Designing a minibinder against Rof

The binder covers a patch of Rof, a transcriptional antiterminator from Gammaproteobacteria, made of one helix, its flanking loops and nearby strands. The surface mixes acidic, polar and hydrophobic side chains, and the 94-residue binder meets it with its third and fourth helices. All structures and binding effects here are computed estimates that only experiments could confirm.

Target: MNDDGYIPVSCERHSEYELAVMRGQSLNITWQDDHGEPQSETLKPYDLLTEQKREYLLARNPHGGHKKIRLDRITGAHPITNE

Starting binder: SRARRALLELARELLRELEALPDPSYDALIEILERYIAPLEEIRRRVRDRDVDRYVKRLERIRDRYADNPDAAAELLRHLRVNARDILDYLEAA

In silico complex, binder last:
């Protein structure tokens, strides 16, 4: 068992990410990386993954790169409106 | 579409059933969840519909999130209720 400070997010927060996956809409996602440094990127969520009882958001950047971000480290997720 | 209408109907029935239960057991909630996954999987096999596919995956993730935690019946119930309301709002807005 790994105890790296993981705290399961609420069902409401989890559901918010599930809905973002269903909508397939790009979000401005902010999170803290493994070193506690704030990160910010425009990403398109496409899935959620549970791995060893940790929950992750899987998202793609505009250049095709993949991100795997722990849900408990996300600090903001805001829709980006394109006209 | 027939898939969207079937999805709406199942989501409404799931929410109604969940709201009628004052204090359901973990086993009762899992049994309910499996009952709604089965017809959605049938629809998914017959019709390639992204919303059906994603809703099935969402229900399966909820089941898996609580699979080894029978003491989490209240949280499972709350998660299923949020899910049912979210999908109805999503489909009605579409």

Each trial mutates the template, the best binder so far, which is initially the starting design.

1. The binder's R58 touches target E18, R61 forms salt bridges with target E18 and D47, and R65 pairs with target E55 and hydrogen-bonds to the V9 backbone. How is predicted binding affected by R58K+R61K+R65H? Result: Very negatively. No reliable pose emerges. Lysine keeps the charge, but neither it nor histidine matches arginine's reach and hydrogen bonding, which may matter here. No single mutation can be blamed.

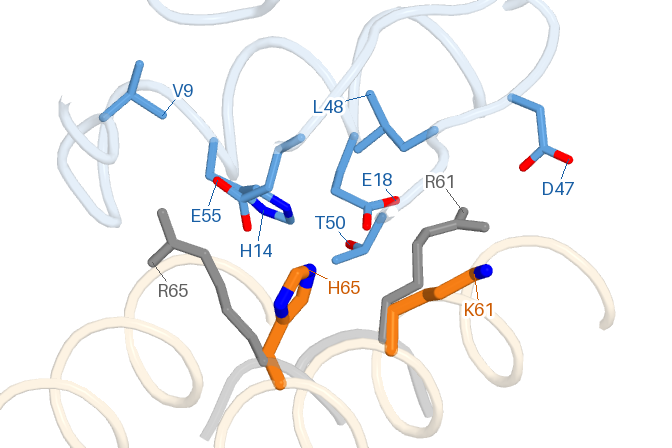
R61K and R65H on the template's pose near target E18, D47 and E55, with old side chains gray, new ones orange and target residues blue. Only one of the repeated predictions is pictured each time, with dashes for its possible hydrogen bonds; the text counts only contacts that most of the models share.

2. The binder's R54 lies against target V21 and M22, while R65 and R78 pair with target E55 and E12. What would you expect from R54I+R65Q+R78H? Result: Expect much weaker binding. The complex cannot be modelled with confidence. Removing positive charges beside acidic partners is a plausible cause, though the mutations' shares are unknown.

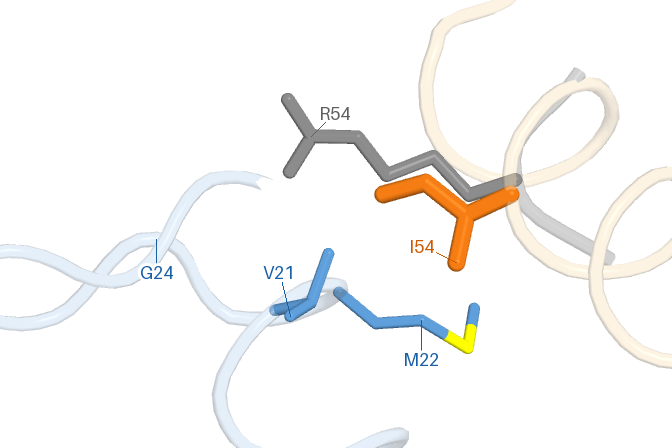
R54I on the template's pose, near target V21 and M22.

3. The binder's V82 grazes target E12 and S15, while I30 and N83 make no steady target contact. Would I30M+V82L+N83T be expected to raise or lower binding? Result: Raise it, most likely. L82 rests on target C11 and E12, T83 brushes S15, and binder R61 gains a hydrogen bond to the target's L48 backbone. M30 stays out of contact. The longer leucine may fill space better, but credit belongs to the set, which becomes the template.

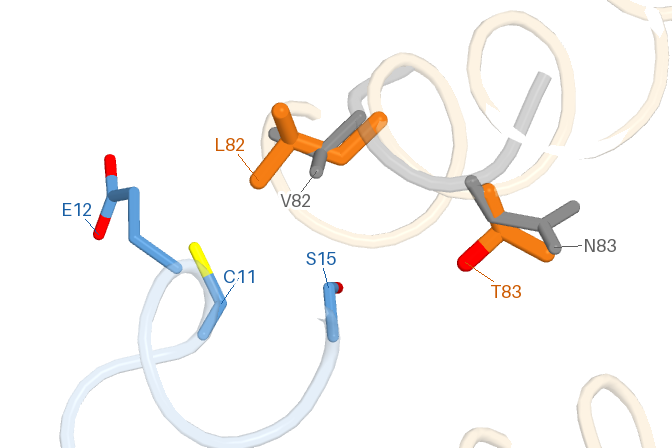
V82L and N83T beside target C11, E12 and S15.

4. The binder's R58 now leans on target E18 and M22. What impact does R58H have on predicted binding strength? Result: It decreases. H58 still touches E18 but no longer M22. A short, rigid ring may fit this space less well than a flexible chain.

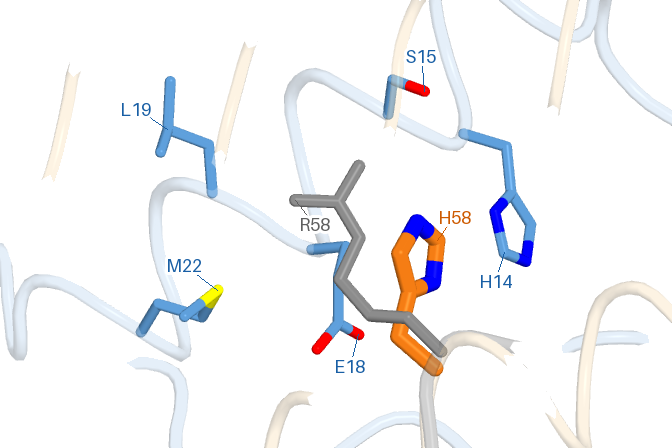
R58H near target E18 and M22.

5. The binder's R65 touches target H14, pairs with E55 and hydrogen-bonds to the V9 backbone. For R65I, in which direction does predicted binding move? Result: Steeply downward. I65 keeps only a packing contact with E55. Binder E75 loses its hydrogen bond to the target's C11 backbone, while binder D86 gains one to target S15. Isoleucine offers neither charge nor a side-chain donor, which probably explains the drop.

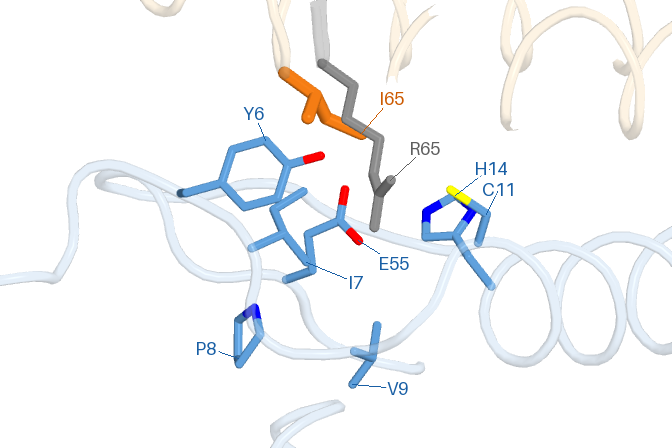
R65I near target V9, H14 and E55.

6. In this template, binder R54 covers target V21 and M22 and forms a salt bridge with D47. How is modelled binding affected by R54T? Result: Very negatively. The binder finds no dependable placement. Threonine is probably too short to cover the hydrophobic pair, and has no charge to offer D47.

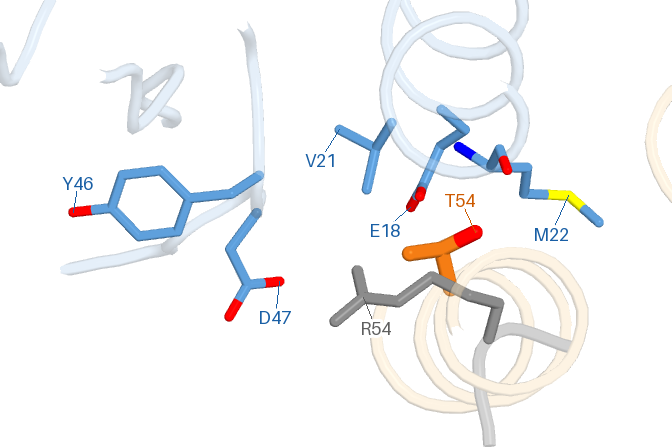
R54T on the template's pose, near target V21, M22 and D47.

7. Binder R54 contacts target V21, M22 and D47, binder E75 hydrogen-bonds to the target's C11 backbone, and binder R78 pairs with target E12. What would you expect from R54M+E75I+R78N? Result: Expect far weaker binding. The binder adopts a different pose, with M54 off the target, I75 on target T30, and N78 hydrogen-bonded to the backbone of target T75. These contacts apparently cannot make up for the original ones.

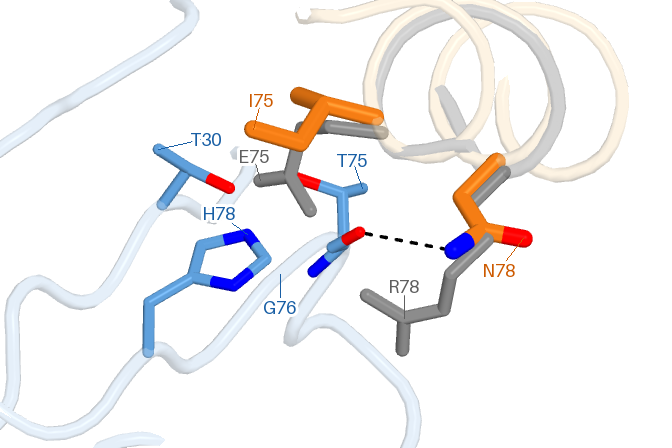
E75I and R78N near target T30 and T75, with the old binder laid onto the variant's pose.

8. The binder's D86 only skims target S15 and L19. Would D86N be expected to raise or lower binding? Result: Lower it sharply, most likely. N86 settles against L19, but binder R50 and I87 lose contacts with target M22, and binder R54 leaves target V21. This mild substitution seems to disturb neighboring packing, though the contacts do not show why.

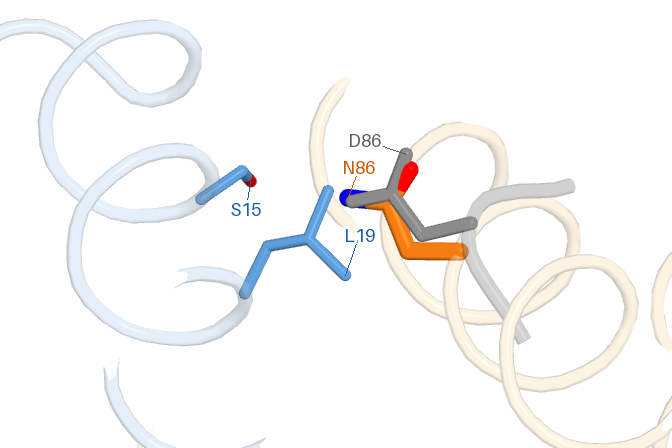
D86N beside target S15 and L19.

9. The template still has D86, lightly touching target S15 and L19. What impact does D86S have on predicted binding strength? Result: It is essentially unaffected, and the template stays. S86 makes the same glancing contacts. The negative charge thus appears dispensable, so its loss alone is unlikely to explain the asparagine result.

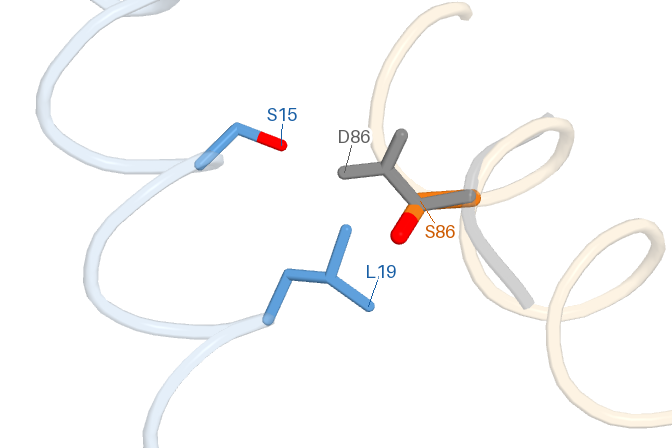
D86S beside target S15 and L19.

10. The binder's H79 sits against target C11 and H14 and hydrogen-bonds to H14. For H79W, which way does predicted binding go? Result: Far downward. No credible complex is found. Tryptophan's larger ring probably crowds the site and cannot reproduce histidine's hydrogen-bond geometry.

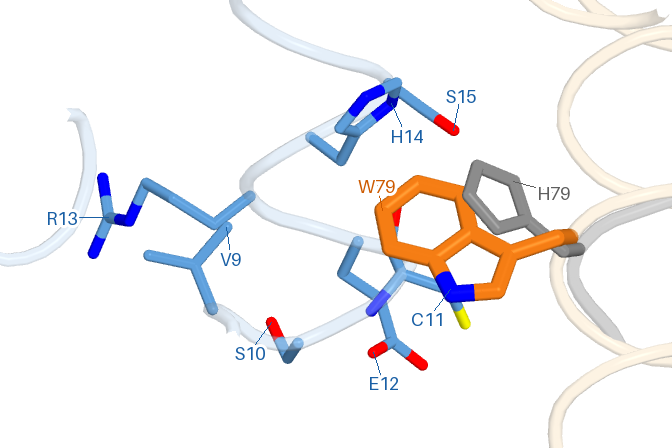
H79W on the template's pose, near target C11 and H14.

11. Binder R58 rests on target E18 and M22. How is predicted binding affected by R58M? Result: Positively, and R58M joins the template. M58 touches E18, while binder T83 gains a hydrogen bond to target S15 and packs against E18. Binder E75 and L82 lose contacts with target C11. Histidine also gave up M22, so that loss cannot separate the outcomes. Methionine's slim, flexible chain may let the helices settle more closely.

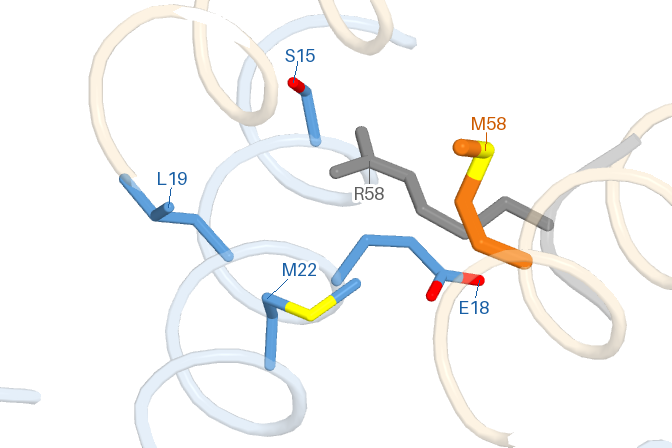
R58M near target S15, E18 and M22.

12. Binder R61 pairs with target E18 and D47, R65 pairs with target E55, and D86 skims target S15 and L19. What would you expect from R61I+R65E+D86N? Result: Expect much weaker binding. No pose is convincing. I61 cannot form salt bridges, and E65 would likely repel target E55. D86N also scored poorly alone on the previous template, so the blame cannot be divided.

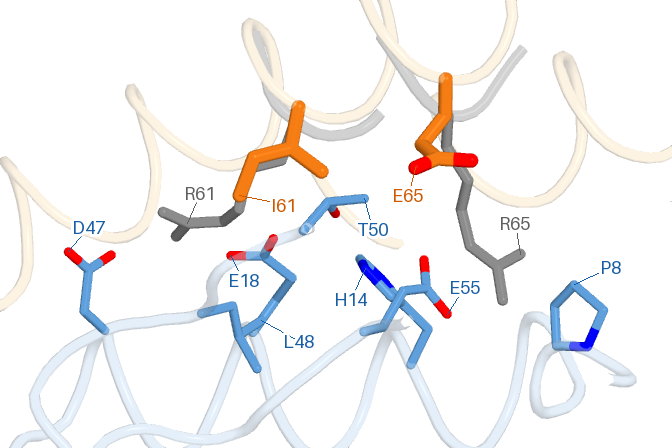
R61I and R65E on the template's pose, near target E18, D47 and E55.

13. Binder R50 brushes target M22, R23 and G24, R61 bridges target E18 and D47, and I87 touches target M22. Would R50Q+R61L+I87L be expected to raise or lower binding? Result: Lower it greatly, most likely. The binder's placement becomes uncertain. A nonpolar leucine between acidic side chains is a reasonable suspect, but R61L is not tested alone.

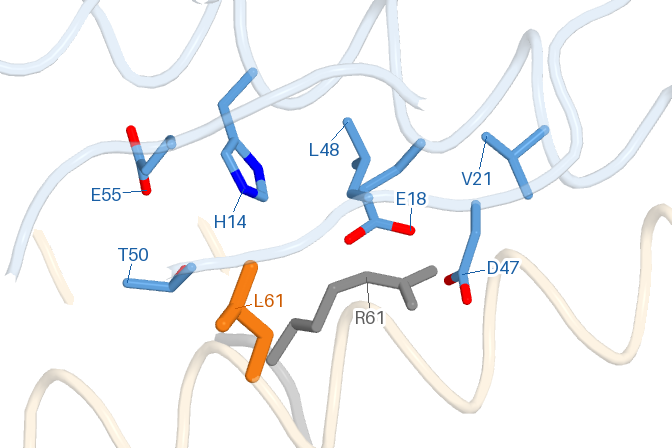
R61L on the template's pose, near target E18, D47 and L48.

14. Binder R50 and D51 both graze target M22, and L82 lies on target E12 and S15. What impact does R50Q+D51E+L82R have on predicted binding strength? Result: It decreases. Q50 and E51 make no steady contact, and R82 touches S15 without pairing with E12. Binder T83 loses target S15 and E18, and binder R54 loses its hydrogen bond to target V21. Gains elsewhere, including a salt bridge from binder K57 to target D47, apparently fall short of compensating.

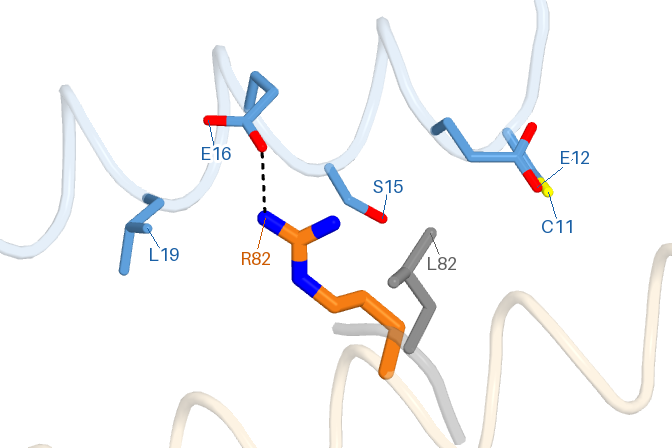
L82R near target E12 and S15.

15. The binder's Y90 spreads across target L19, M22 and R23. For Y90E, in which direction does predicted binding move? Result: Strongly downward. E90 touches the same residues and adds a salt bridge to R23, yet binder T83 loses target S15 and E18, and binder R54 stops packing against target V21. Broad aromatic cover seems worth more here than a charge pair.

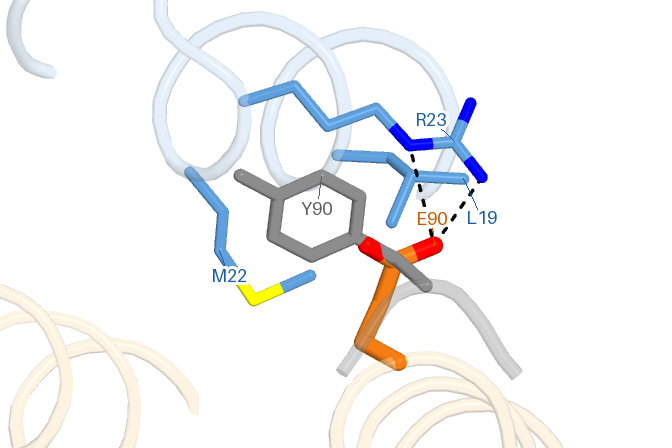
Y90E beside target L19, M22 and R23.

16. Binder H79 still lies against target C11 and H14, hydrogen-bonding to the latter. How is modelled binding affected by H79N? Result: Very negatively. No trustworthy pose results. Asparagine can hydrogen-bond but lacks a ring. Since the larger tryptophan also fares badly, the site probably favors histidine's particular size and polarity.

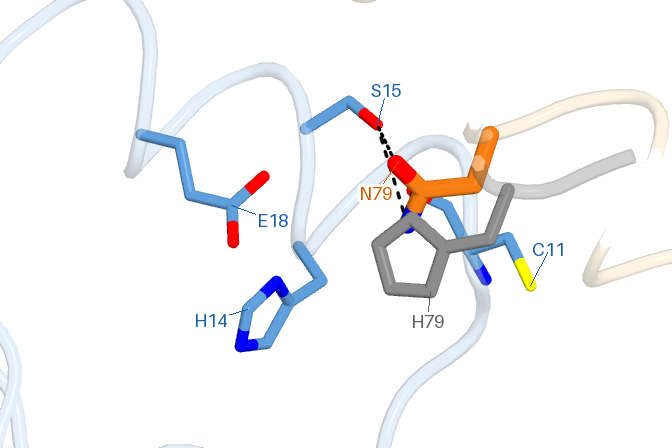
H79N near target C11 and H14.

17. Binder R65 retains its contacts with target V9, H14 and E55. What would you expect from R65F? Result: Expect far weaker binding. The model cannot place the binder confidently. Phenylalanine supplies bulk but, like isoleucine, no salt bridge or side-chain hydrogen bond, suggesting that arginine's charged tip is what counts.

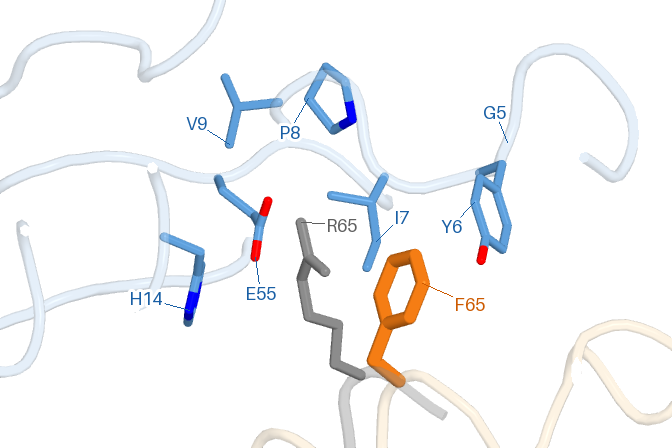
R65F near target V9, H14 and E55.

18. The binder's Y55 presses against target M22. Would Y55R be expected to raise or lower binding? Result: Lower it substantially, most likely. No well-defined complex forms in the model. Arginine probably covers the hydrophobic M22 less well than an aromatic ring, and adds positive charge in the vicinity of target R23.

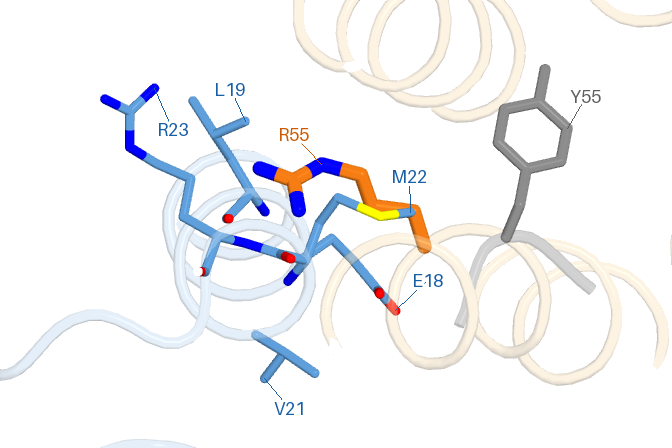
Y55R on the template's pose, near target M22 and R23.

19. Binder M58 touches target E18, Y66 grazes target C11, and R78 touches C11 and pairs with target E12. For M58R+Y66M+R78Y, which way does predicted binding go? Result: Far downward. The pose is unresolved. The set undoes the helpful R58M and removes the charge facing E12. Earlier designs dock with R58, so the reversal alone seems an insufficient explanation.

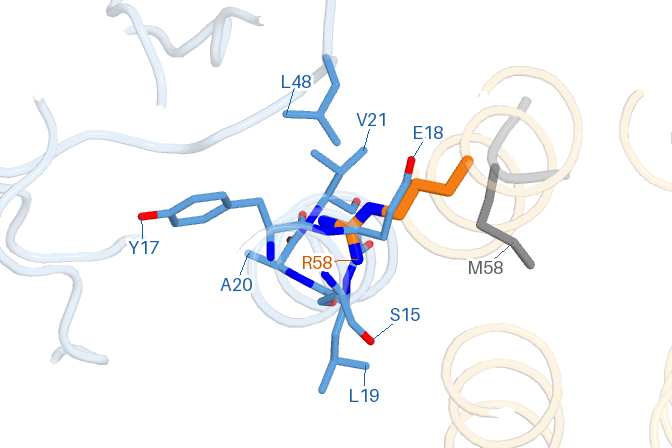
M58R on the template's pose, near target E18 and L19.

The best design is the template from trial 11, carrying I30M+R58M+V82L+N83T. It is predicted to bind far better than the starting design, with a confidently modelled interface.

Final binder: SRARRALLELARELLRELEALPDPSYDALMEILERYIAPLEEIRRRVRDRDVDRYVKMLERIRDRYADNPDAAAELLRHLRLTARDILDYLEAA

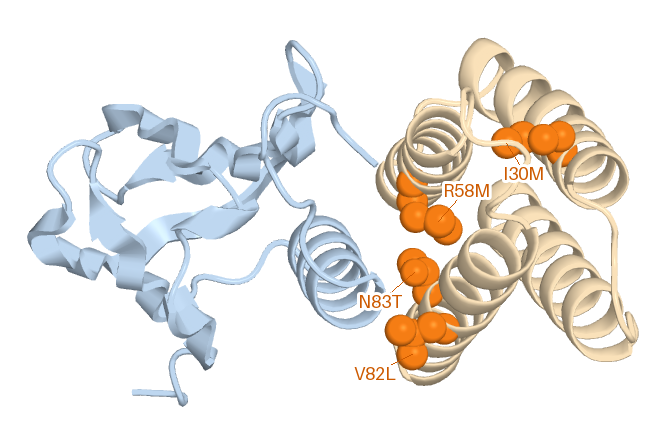
The final complex, with the target pale blue, the binder pale orange and side chains that differ from the start as orange spheres.

What does Rof want from a binder? The predictions favor long, positive side chains facing its acidic residues: binder R65 for target E55 and the V9 backbone, R61 for target E18 and D47, and R78 for target E12. The case for R65 is firmest, since R61 and R78 change only alongside other residues. Binder R54 appears to need its length to cover target V21 and M22, and position 79 favors histidine against target C11 and H14.

Around target L19, M22 and R23, the predictions favor hydrophobic cover from binder Y55 and Y90, with I87 also touching M22. Flexible methionine is preferred at binder position 58, beside target E18. Binder L82 and T83 fit around target S15, although their benefit is seen only together with I30M. Binder position 86 tolerates aspartate or serine.

The predictions argue against nonpolar residues at binder position 65, threonine at 54, histidine at 58, tryptophan or asparagine at 79, and asparagine at 86. They also disfavor trading Y55 or Y90 for a charged residue, even when the exchange creates a salt bridge.